Nanobody variants against a YCII-related domain-containing protein

The site on this YCII-related domain-containing protein posed a problem of mixed chemistry. A binder had to cover aromatic and methionine side chains along a helix, fit against strands rich in glycine and alanine, and accommodate charged residues around both. All complexes described here were modelled, and all outcomes were predicted from those models rather than measured.

Target sequence: MKYLALIYAAPGAGPDYGTPEFGPYMDGYRKATETYQRDGVMLAGEALQDTATATTVRVRNGKTETMDGPFAETKEQLGGFYMFECANLDDAIKYAAMIPTAEHGSVEVRPIMEIE

Starting nanobody (VHH): EVQLVESGGRLVRTGGSLRLSCAASGRTSSVSFSGWFRQAPGKEREVVAAINVADGSTWHADFVKGRFTISRDNAKNTVYLQMNSLKPEDTAVYYCAAIASRDGIFMLFYWGQGTQVTVSS

Residues were numbered sequentially along each chain, without an antibody numbering scheme. In the starting model, the binder's CDR3 spanned the target's strands and the helix bearing Phe22, Tyr25, Met26 and Tyr29. CDR1 and CDR2 met the target's loop residue Tyr17, while the framework reached its Arg30, Lys31 and Glu34. Each mutant was compared with the parent sequence, meaning the best design up to that point.

1. G104T/M107W ranked about level with the parent sequence and was not kept. In CDR3, Thr104 retained glycine's backbone hydrogen bond to target Tyr25 and added hydrogen bonds with target Gly14 and Thr101. Trp107 lay against target Phe22, Tyr25, Met26 and Tyr29, just as methionine had. The larger side chains were accommodated, but their extra contacts brought no net benefit.

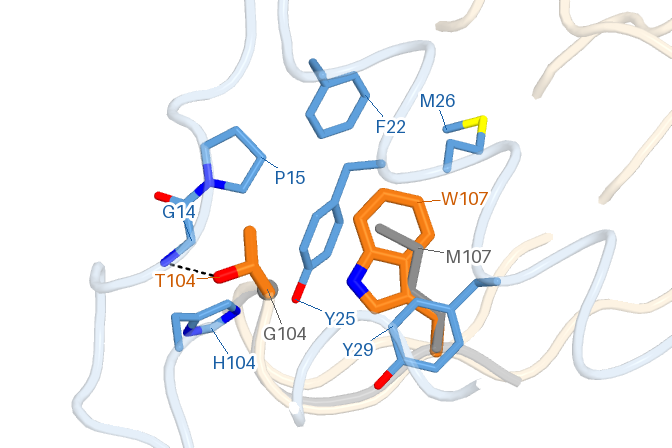
G104T/M107W beside target Gly14, Phe22, Tyr25, Met26 and Tyr29, with old side chains in gray, new ones in orange and target residues in blue. The close-ups each come from a single predicted structure, whose polar contacts are dashed; only those that persist from model to model count as bonds in the text.

2. D103R/F106I scored about the same as the parent sequence, which stayed in place. The charge reversal fell at a CDR3 position that only skimmed the target loop around Gly12, before and after. Ile106 kept phenylalanine's contacts with target Ile7, Ala47, Gly80, Phe81 and Tyr82 but gave up Glu46 and Gly79. Binder Ala50 also lost its backbone hydrogen bond to target Tyr17. The pair could not show whether both mutations were neutral or their effects cancelled.

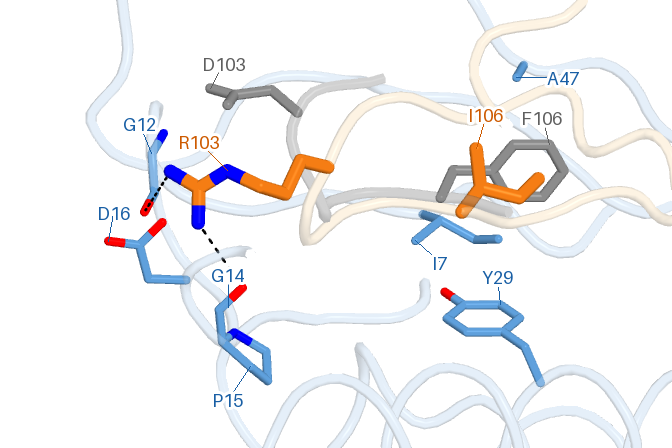
D103R/F106I with target Ile7, Gly12, Tyr29 and Ala47.

3. T58Y left the ranking essentially unchanged and was dropped. This CDR2 threonine had grazed target Tyr17, and the tyrosine merely brushed Gly18, so the added ring apparently found little surface to cover.

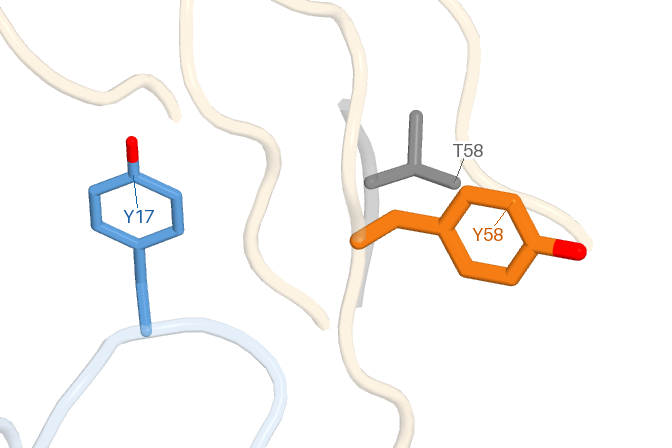
T58Y near target Tyr17.

4. F106I alone was far superior by the score and became the parent sequence. Isoleucine again sat on the target's strands at Ile7, Ala47, Gly80, Phe81 and Tyr82, releasing Glu46 and Gly79. Nearby, binder Leu108 gained contact with target Glu46 and Tyr82, and framework Glu44 formed a salt bridge with target Arg30. The compact, branched side chain probably let CDR3 settle more closely on the strands. The comparison with mutant 2 implied that D103R had masked this benefit, despite its scant contact with the target.

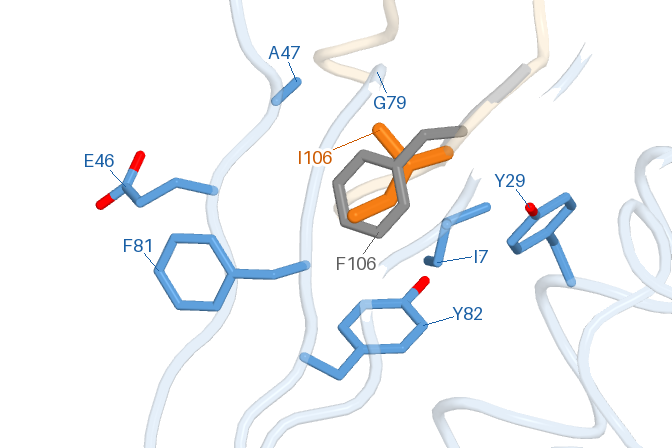
F106I among target Ile7, Glu46, Ala47, Phe81 and Tyr82.

5. S57A made no appreciable difference to the score and was not retained. Serine and alanine at this CDR2 position both lay at the fringe of target Tyr17, suggesting that the hydroxyl contributed little.

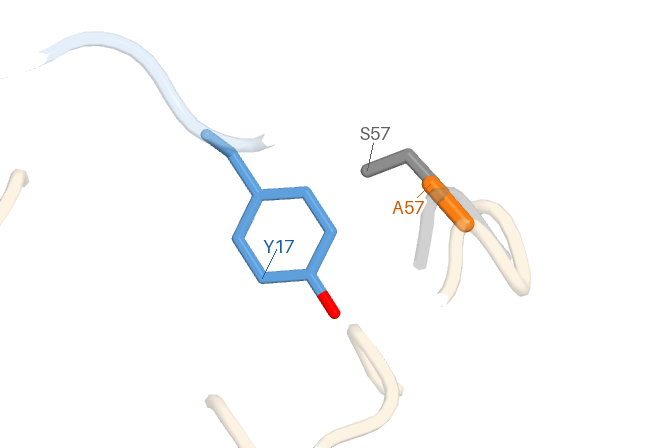
S57A near target Tyr17.

6. F109L ranked far lower and was rejected. Phe109 in CDR3 had rested against Met26, Tyr29 and Arg30 on the target helix, whereas leucine held no lasting contact. The losses spread: binder Ala50 left target Met26, binder Ile106 left target Phe81, and binder Ile105 lost its backbone hydrogen bond to target Tyr29. Hydrophobicity alone seemed insufficient here, and the ring's reach and flat face probably supported the surrounding interface.

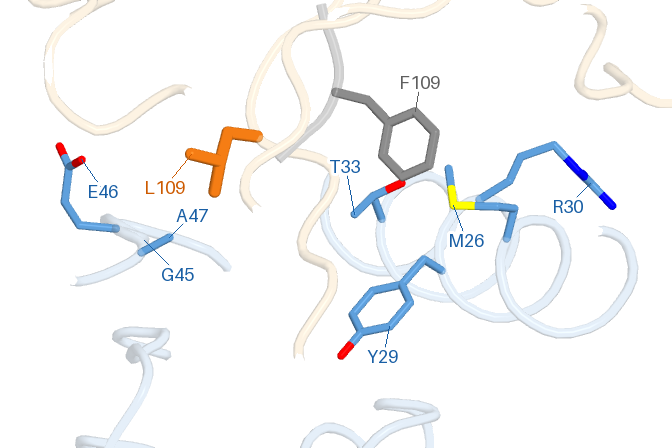
F109L facing target Met26, Tyr29 and Arg30.

7. S101R/I106L was far inferior by the score, and the parent sequence stood. In CDR3, Ser101 had scarcely reached target Ala47, while arginine hydrogen-bonded to the backbone of target Pro15. Leu106 lost the strand contacts of isoleucine and only grazed target Tyr29. This pattern suggested that CDR3 had been displaced, though either the long arginine or leucine's different branching could have been responsible.

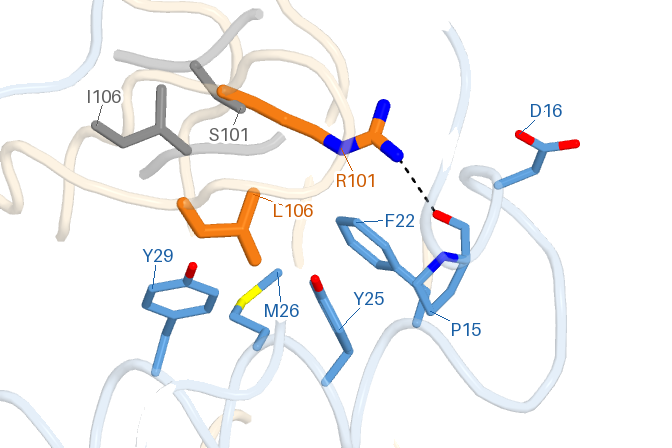
S101R/I106L with target Pro15, Phe22, Tyr25 and Tyr29, the old binder superimposed on the new pose.

8. F33G/R102P ranked higher, and both mutations were carried forward. Arg102 in CDR3 had made a salt bridge to target Asp50 and hydrogen bonds to Gln77 and the Leu78 backbone. Proline gave these up and nestled against target Ala47, Leu48 and Gln49. In CDR1, glycine removed a ring that had contacted target Tyr17 and Phe22, while binder Ala50 gained packing against Tyr17 and framework Val47 reached target Met26. Proline may have stiffened CDR3, or glycine may have allowed a closer approach, but neither was tested alone.

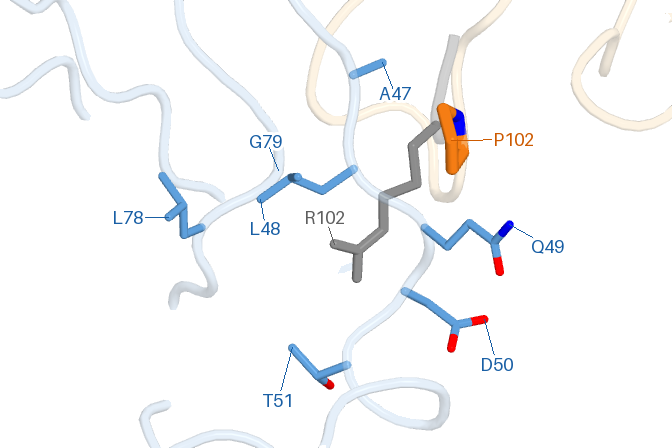
R102P beside target Ala47, Leu48, Gln49 and Asp50.

9. I106Y was inferior by the score, so isoleucine stayed. Tyrosine reached target Tyr29 and Glu46 but lost Gly79 and Phe81. Its CDR3 neighbours also lost backbone hydrogen bonds, Ile105 to target Tyr29 and Met107 to target Tyr82. Together with mutant 4, this suggested that an aromatic ring at position 106 was too bulky for the loop to seat well.

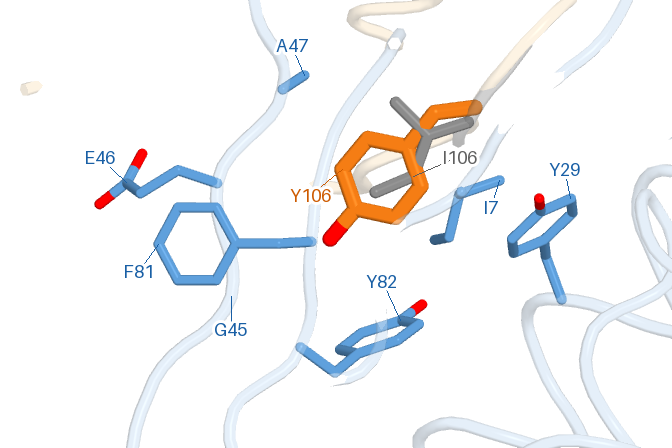
I106Y among target Ile7, Tyr29, Glu46, Phe81 and Tyr82.

10. S57A, repeated on the newer parent sequence, again ranked about level and was left out. Neither side chain made more than glancing contact with target Tyr17, consistent with a peripheral position.

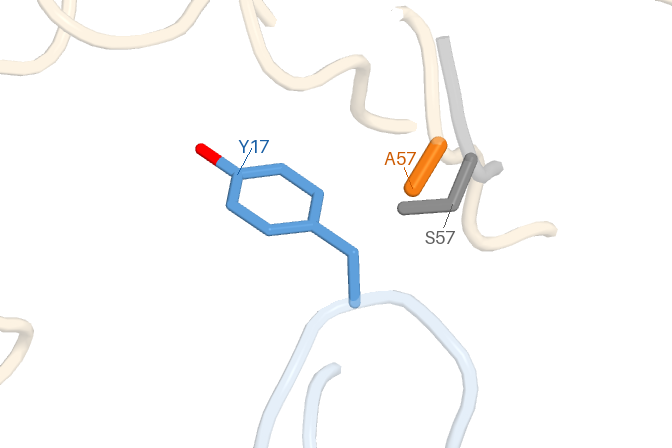
S57A alongside target Tyr17.

11. A50L/I105L ranked far lower than the parent sequence and was discarded. Leu50 in CDR2 met target Tyr17, Phe22 and Met26, as alanine had. In CDR3, Leu105 kept target Ala9 and Gly79 but lost Ile7, Tyr8 and the backbone hydrogen bond to Tyr29. Framework Phe37 and Val47 also parted from target Met26. Isoleucine branches closer to the backbone than leucine and may have fitted the strand better, although the paired mutations left the cause uncertain.

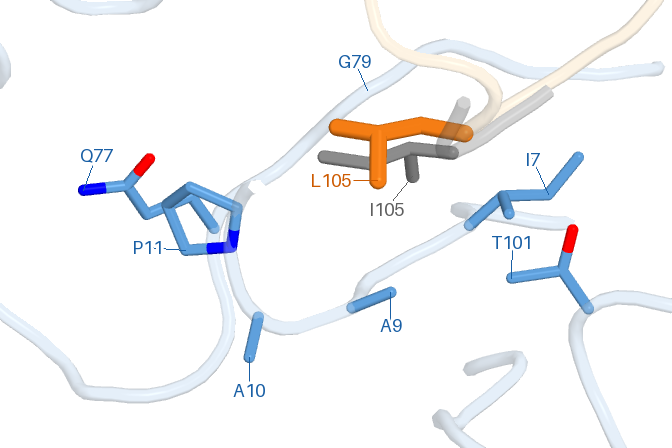
I105L with target Ile7, Ala9, Gly79 and Thr101.

12. T58D/I105W proved inferior by the score and was not adopted. Asp58, like threonine, stayed at the margin of target Tyr17 and Gly18. Trp105 preserved the backbone hydrogen bonds to target Tyr29 and Thr101, but traded Ile7 and Tyr8 for Ala10, Pro11 and Leu78, with a hydrogen bond to the Ala10 backbone. Binder Asp103 lost its hold on target Pro11 and Gly12. The large indole may have crowded that part of CDR3, though a cost from the new charge at position 58 could not be excluded.

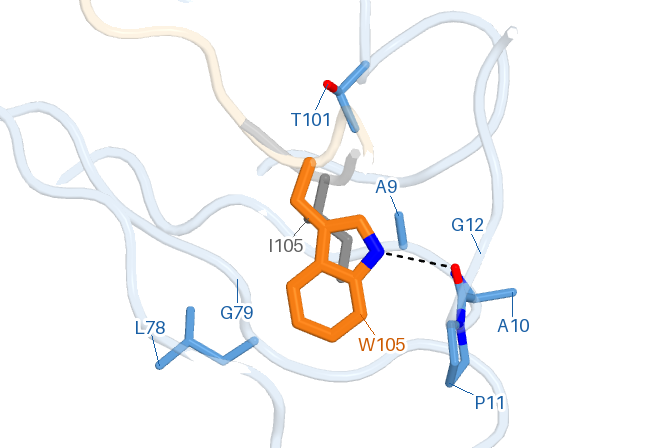
I105W beside target Ala9, Ala10, Pro11 and Leu78.

13. With N52D, the score was about even and the parent sequence was retained. Both asparagine and aspartate in CDR2 leaned on target Tyr17, so the added charge appeared tolerable. Binder Asp103 lost contact with target Pro11 and Gly12 but also escaped the like charge of target Asp50, changes that may have offset each other.

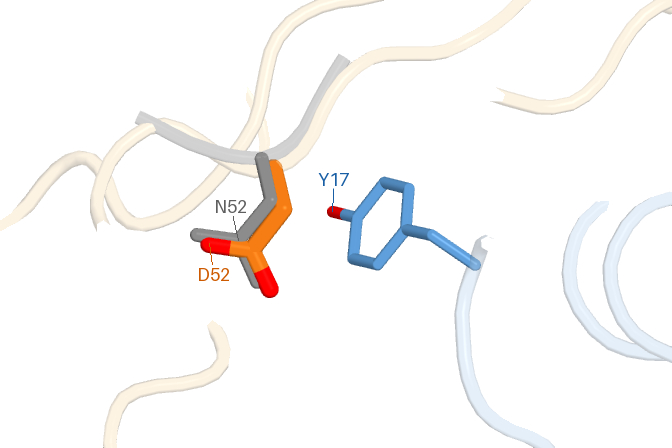
N52D next to target Tyr17.

14. N52S/P102S ranked neither clearly higher nor lower and was set aside. Ser52 maintained the contact with target Tyr17. Ser102 replaced proline's packing along target Ala47, Leu48 and Gln49 with a hydrogen bond to the Leu48 backbone and contact with Gly79. Proline's rigidity therefore seemed dispensable, at least in this pairing.

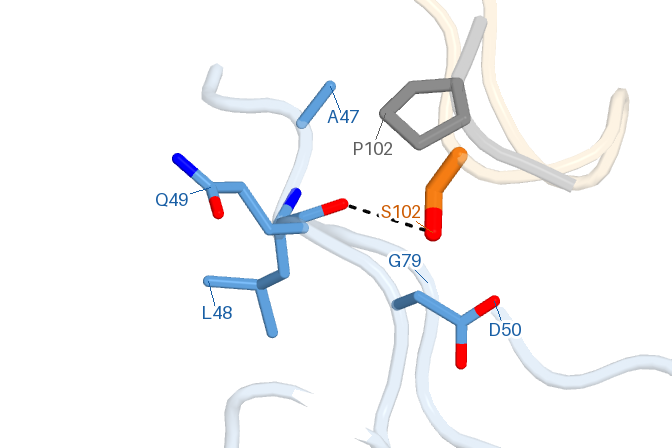
P102S with target Ala47, Leu48, Gln49 and Gly79.

15. A50L/M107Y was superior by the score and replaced the parent sequence. Leu50 kept target Tyr17, Phe22 and Met26, and Tyr107 kept methionine's partners on the target helix along with the backbone hydrogen bond to target Tyr82. Framework Arg45 gained a salt bridge to target Glu34, while binder Phe37 and Val47 left target Met26. Those framework shifts had also occurred in mutant 11, so they did not explain the gain. The larger side chains may have filled the same hydrophobic patch more completely, but their contributions were not separated.

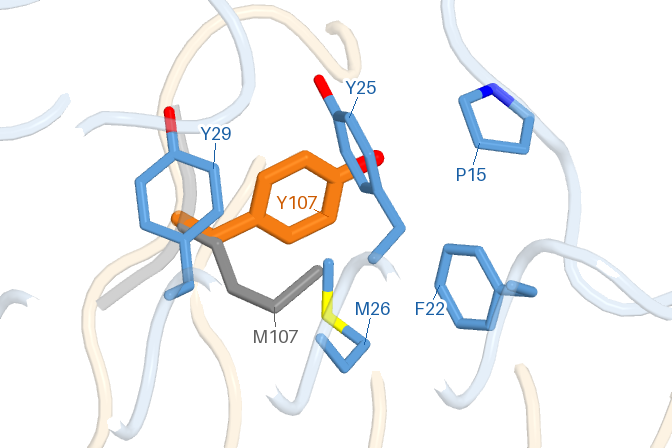
M107Y against target Phe22, Tyr25, Met26 and Tyr29.

16. I99L scored on a par with the parent sequence and was not taken up. At the base of CDR3, isoleucine had only brushed target Tyr17 and Met26. Leucine pressed more firmly on Met26, and binder Trp59 regained target Phe22, but the added contact did not translate into a higher rank.

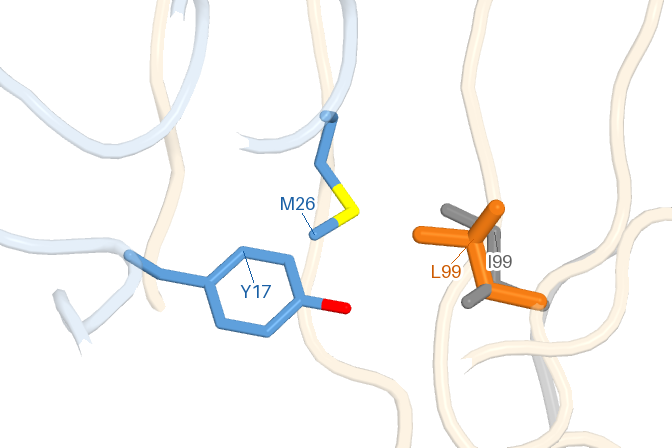
I99L near target Tyr17 and Met26.

The best design overall was mutant 15, which carried F33G/A50L/R102P/F106I/M107Y relative to the starting nanobody. It ranked far higher than the start, and its interface was predicted with confidence.

Final sequence: EVQLVESGGRLVRTGGSLRLSCAASGRTSSVSGSGWFRQAPGKEREVVALINVADGSTWHADFVKGRFTISRDNAKNTVYLQMNSLKPEDTAVYYCAAIASPDGIIYLFYWGQGTQVTVSS

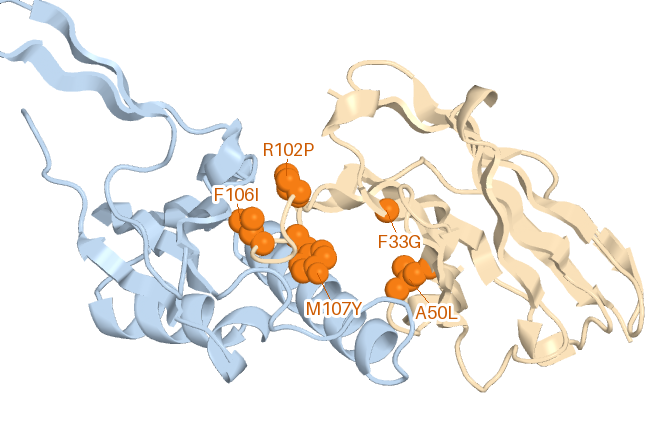
The whole final complex, with the target in pale blue, the binder in pale orange and side chains that differ from the start as orange spheres.

Taken together, the predictions favored an interface carried by a hydrophobic CDR3 stretch from position 105 to 109. Facing the target's strands, they favored isoleucine at 106 and probably at 105, with Leu108 alongside. Facing the target helix, they favored phenylalanine at 109 and a large side chain at 107, best as tyrosine paired with Leu50 in CDR2. Proline at 102 with glycine at 33 was preferred to the original arginine and phenylalanine, and serine also appeared acceptable at 102. Framework Glu44 and Arg45 complemented target Arg30 and Glu34 in the final model, though neither was varied, and the mutations tried singly at binder positions 52, 57, 58 and 99 mattered little. The predictions disfavored aromatic rings at 106, leucine at 109 and, alongside Ile106, arginine at 103. On the weaker evidence of paired mutations, they also argued against leucine or tryptophan at 105 and against combining Arg101 with Leu106.